# Reshaping a nanobody against nitrogen regulatory protein P-II

Target, nitrogen regulatory protein P-II: MHHRKRIEIVVERVRADDVTDLLDRLGATGWTILPVLSGRGRRGVRLGGDLSGVLDNVVIVCIASEAVTARVLDASDELLGARPAIVSITDCTVLRADHF

Starting nanobody: EVQLVESGGGLVQAGGSLRLFCAASGFTFDEYLIAWLRQAPGKRREWVADISTSGEIDYADSVKDRFTISRDNAKNTVSLQMNSLKPEDTAIYFCARYYLGPTIILTEPSPENYYWGQGTQVTVSS

The site combined a helical face of the target, running from E66 to L80, with strands carrying K5 and I86 to D91. The nanobody's CDR1, CDR2 and framework residue W47 met the helical face, while CDR3 crossed it and hydrogen-bonded to the backbone of target V87, I89 and D91.

Numbering is sequential along each chain and follows no antibody scheme. Every swap was made in the binder, and each trial was compared with the baseline, the best design up to that point. All structures and outcomes here come from computed predictions, with no affinity ever measured.

## Trial 1: L33->Y + P109->T

L33 in CDR1 rested against target E66 and A70, and P109 in CDR3 against target D77 and L80. Predicted binding was greatly reduced, and no reliable pose emerged. Tyrosine may have been too bulky beside the helix, but either swap could have been responsible.

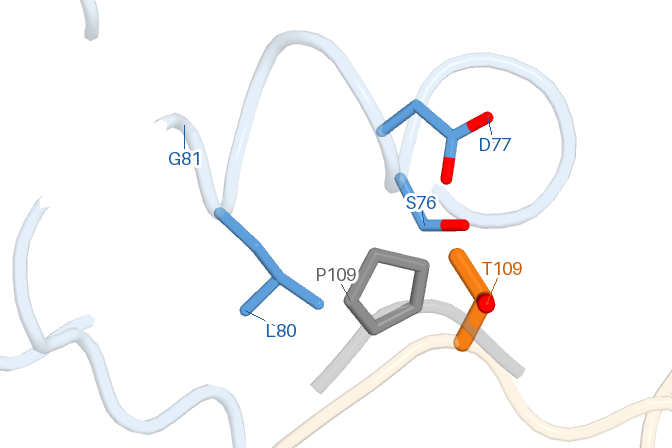
P109->T near target S76, D77 and L80, with the old side chain gray, the new one orange and target residues blue. Here and below, any dashes link polar atoms that lie close in one sampled model; only those that persist from model to model count as bonds in the text.

## Trial 2: L33->I + T103->S

L33 sat against target E66 and A70, while T103 in CDR3 only grazed target I89 and T90. The variant was far inferior by the score. It could not be placed confidently, so no new contacts were available to explain why such conservative swaps cost so much.

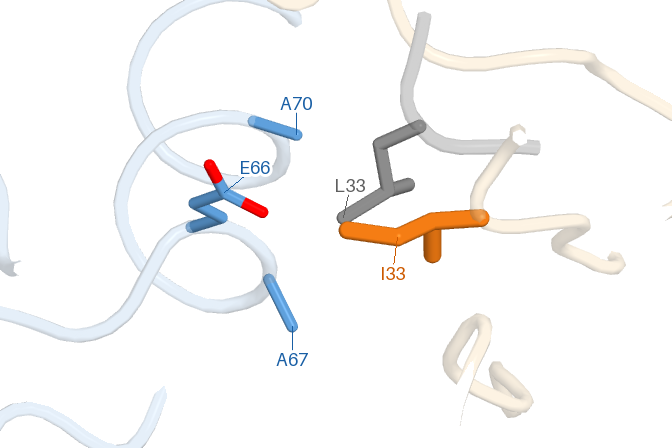
L33->I beside target E66, A67 and A70.

## Trial 3: T53->A + P102->R + P109->Y

T53 in CDR2 hydrogen-bonded to target E66. In CDR3, P102 made a backbone hydrogen bond with target D91, and P109 touched target D77 and L80. Predicted binding was sharply reduced, with no dependable pose. Removing a hydroxyl and two prolines may have both weakened an anchor and loosened the loop.

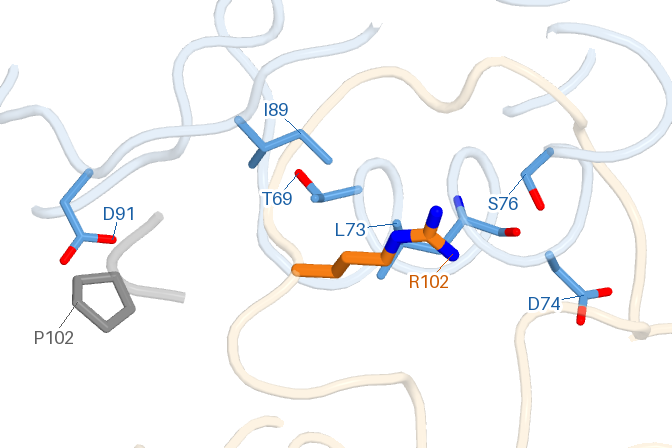
P102->R, laid onto the earlier design's pose, with target residues including L73, I89 and D91.

## Trial 4: Y98->F + I104->V + E108->K

Within CDR3, Y98 touched target A70 and hydrogen-bonded to D74, I104 touched target L73 and paired with the I89 backbone, and E108 brushed target L80. Predicted binding improved, and all three swaps entered the baseline.

F98 gave up the hydrogen bond but lay against target A70, L73 and D74. V104 kept its backbone pairing and now leaned on target I89, while K108 stayed peripheral. Binder Y115 gained a hydrogen bond to target D74, and binder T53 lost its packing against E66. A better hydrophobic fit was a plausible cause, though no swap was tested alone.

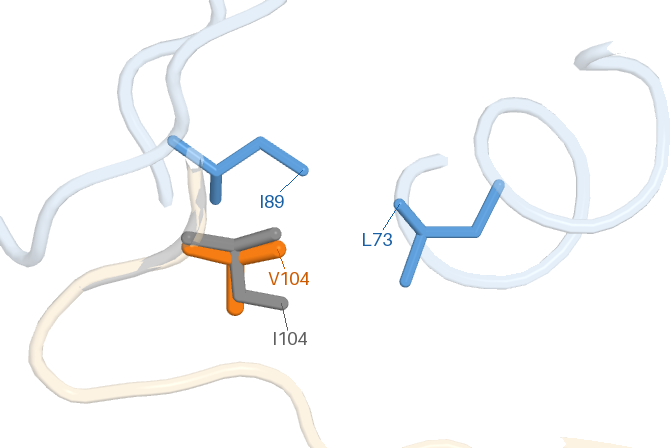
I104->V with target L73 and I89.

## Trial 5: T53->S + K108->A + Y114->R

T53 hydrogen-bonded to target E66, K108 hardly reached target L80, and Y114 in CDR3 rested on target L73. Predicted binding was essentially unchanged, so the baseline stayed.

R114 formed a salt bridge with target D77 and a hydrogen bond to the D74 backbone. S53 lost its bonds to target E66, although binder S52 and S54 made new ones. Binder E56 came close to that same negative charge, and binder Y115 lost its bond to D74. Gains and losses may have cancelled.

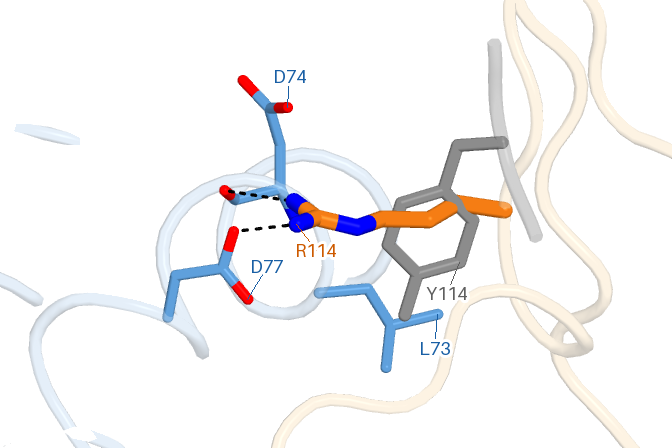
Y114->R with target L73, D74 and D77.

## Trial 6: L106->S

L106 in CDR3 nestled against target L80 and paired with the V87 backbone. This swap reduced predicted binding.

S106 only skimmed target L80, A85 and I86, and the strand pairing slipped. Binder T103 and I105 now bonded to target I89 and V87, while the bond from binder P102 to D91 disappeared. The leucine side chain probably helped hold the loop in register.

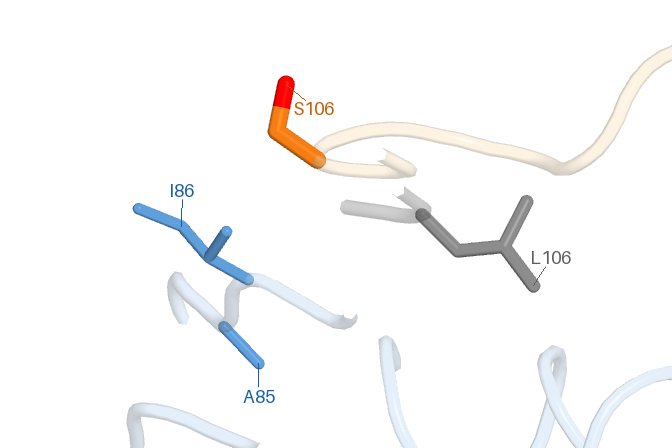
L106->S near target A85 and I86, with the old binder laid onto the new pose.

## Trial 7: S52->D + Y114->N

S52 in CDR2 lay against target E66, and Y114 against target L73. By the score, the pair was inferior to the baseline. D52 put a carboxylate next to that of E66, which likely caused repulsion. N114 traded aromatic packing for a hydrogen bond to the L73 backbone, which may also have contributed.

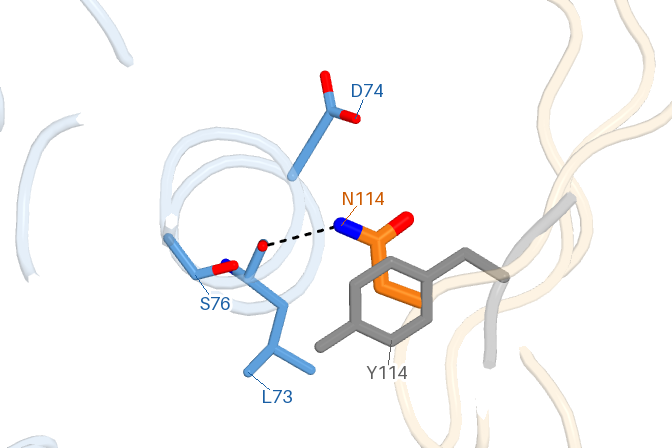
Y114->N with target L73, D74 and S76.

## Trial 8: D58->Y + P109->N

D58 in CDR2 formed a salt bridge with target R71, and P109 covered target S76, D77 and L80. Predicted binding was reduced.

Y58 leaned on R71, but the salt bridges from both binder D58 and D50 were gone. N109 made no lasting contact, and binder L106 shifted from target L80 to S76. Lost charge pairing, disturbed packing or both could explain the decline.

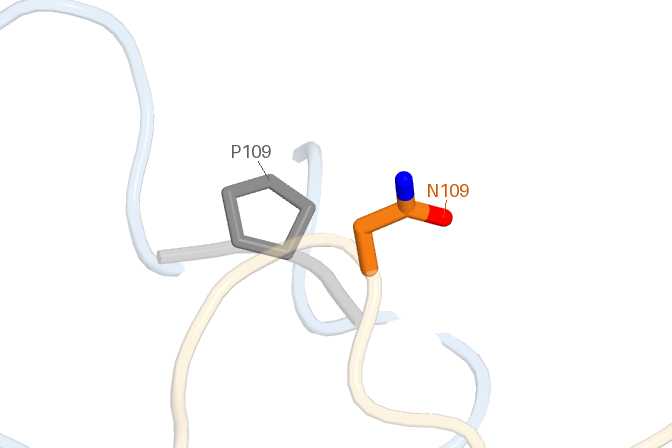
P109->N, with the old binder laid onto the new pose and no target residue near enough to draw.

## Trial 9: P102->I

P102 met target D91 through a backbone hydrogen bond. This single swap left the design far inferior by the score and without a trustworthy pose. Isoleucine could in principle make the same bond, so the proline ring probably mattered for the shape of the loop.

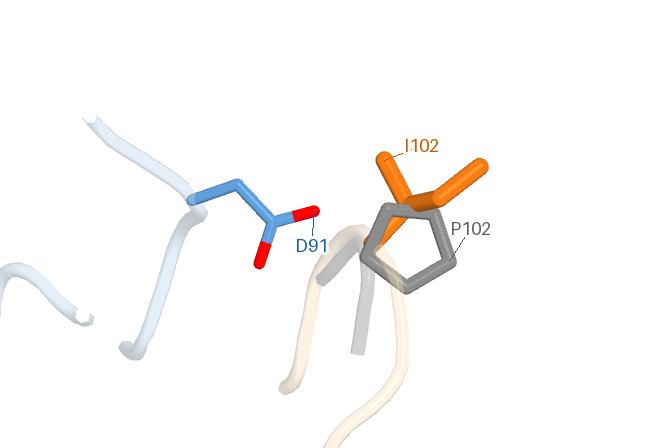
P102->I beside target D91.

## Trial 10: T53->S + Y99->F + P102->S

T53 bonded to target E66, Y99 in CDR3 grazed target L73, and P102 paired with target D91. A large reduction in predicted binding followed, and the pose was uncertain. P102->S was the likeliest cause, since another swap there had been damaging alone and T53->S had been tolerated in trial 5.

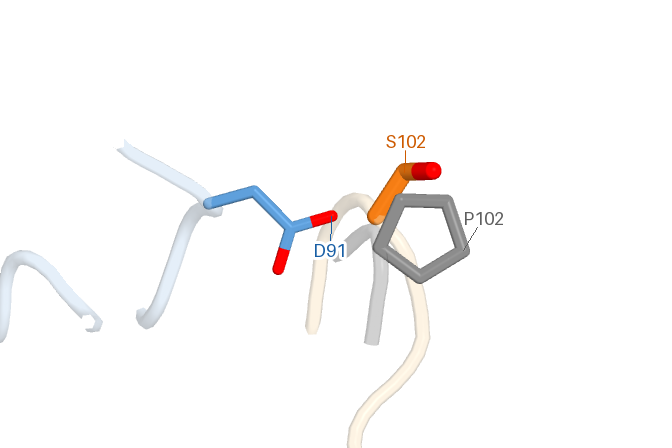
P102->S beside target D91.

## Trial 11: L100->M

L100 in CDR3 sat among target E66, T69 and A70, with its backbone hydrogen-bonded to target K5. Methionine proved superior by the score and was carried forward.

M100 kept those contacts and added packing against K5. Binder G101 gained a backbone hydrogen bond to K5 and binder T53 settled back against E66, although binder Y115 lost its bond to target D74. The longer, unbranched side chain probably fitted better between helix and strand.

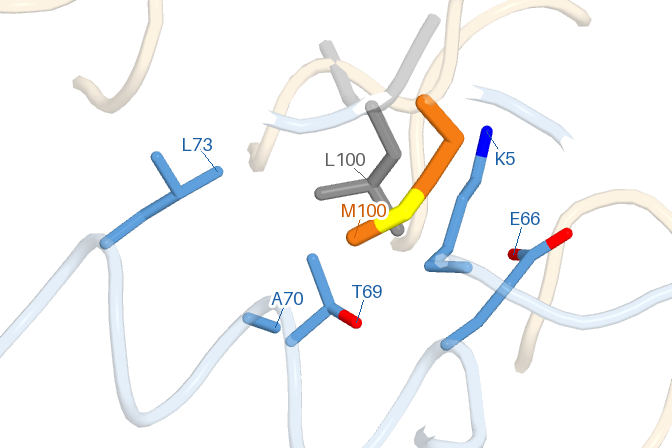
L100->M among target K5, E66, T69, A70 and L73.

## Trial 12: D58->S + Y114->K

D58 was salt-bridged to target R71, and Y114 lay on target L73. Together the swaps improved predicted binding, and both joined the baseline.

K114 formed a salt bridge with target D77, lay along D74 and hydrogen-bonded to its backbone. S58 scarcely reached target A67 and R71, but binder D50 kept its bridge to R71. A positive charge on this acidic patch was the likely benefit. It was never isolated, however, and arginine had made similar contacts in trial 5 with no net gain alongside different swaps.

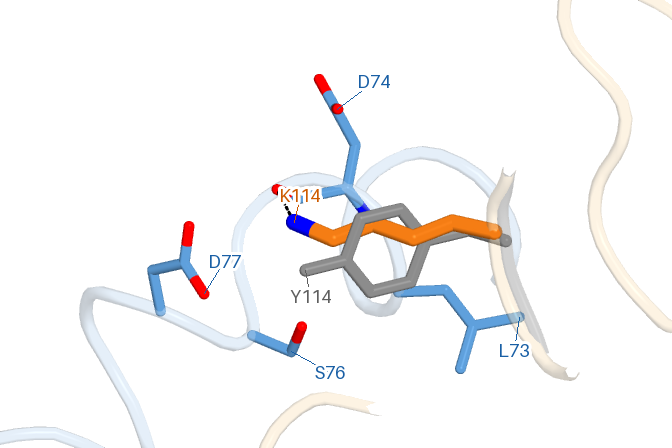
Y114->K with target L73, D74, S76 and D77.

## Trial 13: L33->D + G101->R

L33 touched target E66 and A70, and the backbone of G101 in CDR3 bonded to target K5. Predicted binding was severely reduced, leaving no credible pose. Either swap could have brought like charges together, D33 with E66 or R101 with K5, and replacing glycine may also have strained the loop.

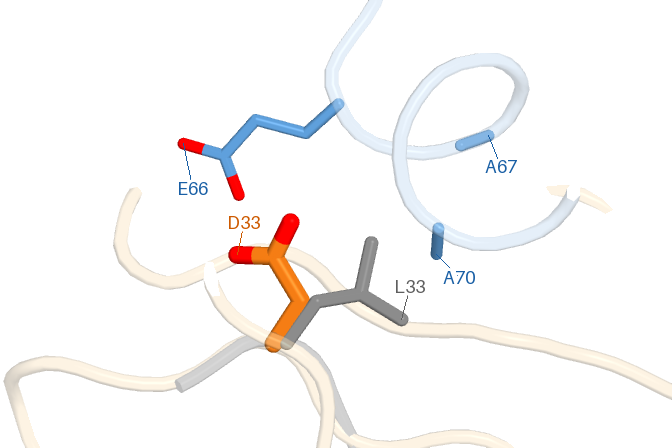
L33->D, laid onto the earlier design's pose, with target E66, A67 and A70.

## Trial 14: L33->I

L33, still against target E66 and A70, was now swapped alone. The isomer was inferior by the score. I33 kept E66 but touched target A67 in place of A70, suggesting that a branch closer to the backbone fitted this spot less well.

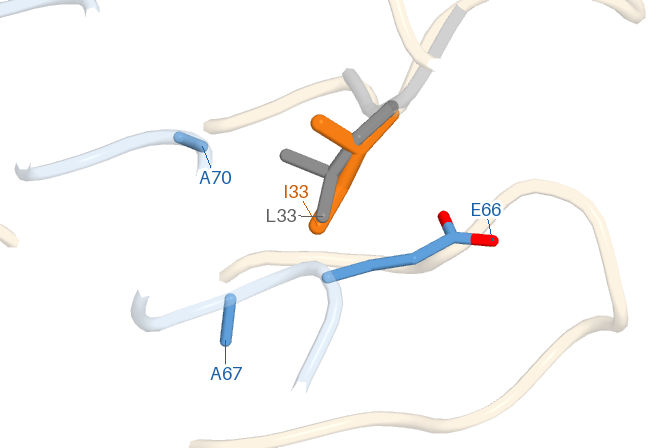
L33->I with target E66, A67 and A70.

## Trial 15: T53->N + L106->E

T53 held target E66 through hydrogen bonds and packing, while L106 touched target L80 and paired with V87. The result was far inferior to the baseline by the score, with no convincing placement. A carboxylate would suit the nonpolar L80 poorly, and asparagine may have upset the bonds to E66.

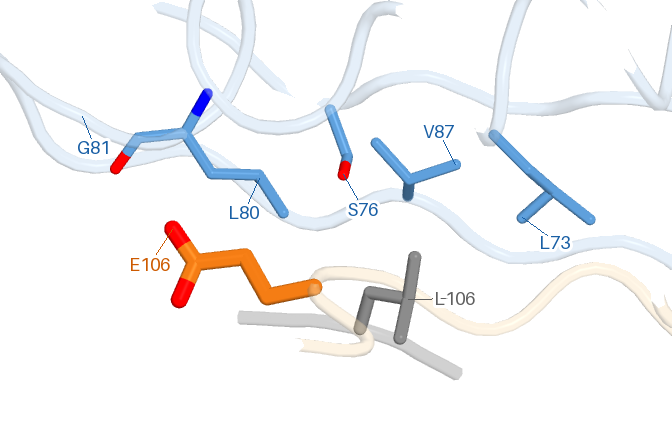
L106->E, laid onto the earlier design's pose, with target L73, S76, L80 and V87.

## Trial 16: T103->V + L106->I + P109->L

T103 brushed target I89 and T90, L106 engaged target L80 and V87, and P109 rested on target D77 and L80. Predicted binding was reduced.

V103 paired with the I89 backbone, I106 only grazed target A85 and I86, and L109 had no consistent partner. Binder P102 lost its bond to target D91, and binder K114 its bridge to D77. The resemblance to trial 6 suggested another slip in register, even though the new side chains were all hydrophobic.

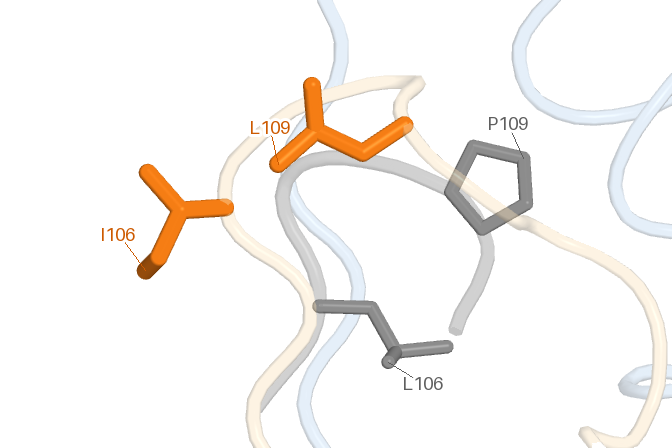
L106->I + P109->L, with the old binder laid onto the new pose and no target residue near enough to draw.

## The final design and what the target favors

The best design came from trial 12 and carried D58->S + Y98->F + L100->M + I104->V + E108->K + Y114->K. Its predicted binding was greatly improved over the start, and its interface was modelled with moderate confidence.

Final nanobody: EVQLVESGGGLVQAGGSLRLFCAASGFTFDEYLIAWLRQAPGKRREWVADISTSGEISYADSVKDRFTISRDNAKNTVSLQMNSLKPEDTAIYFCARFYMGPTVILTKPSPENKYWGQGTQVTVSS

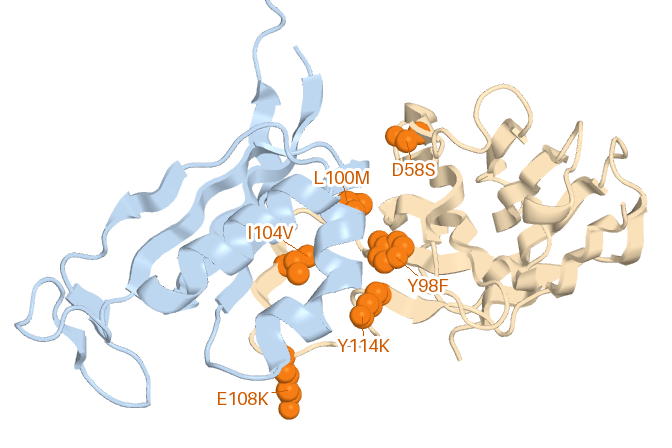
The final complex, with the target pale blue, the binder pale orange and side chains that differ from the start as orange spheres.

The predictions favored a CDR3 held in register with the target strand, with binder P102, V104 and L106 bonded to the backbone of D91, I89 and V87. Proline at 102 and leucine at 106 appeared to support that arrangement. Keeping binder P109 was also favored, though it was never swapped alone.

Against the helical face, they favored nonpolar binder side chains of particular shapes: leucine over isoleucine at 33, methionine over leucine at 100 and, as part of a group of swaps, phenylalanine at 98. Polar partners surrounded this core, with binder T53 at target E66, D50 at R71 and K114 at D77. The salt bridge from binder position 58 was dispensable in that setting.

The predictions argued against replacing binder P102, putting polar residues at 106, or placing acidic side chains at 33 or 52 beside target E66, although the evidence on those acids came only from combined swaps.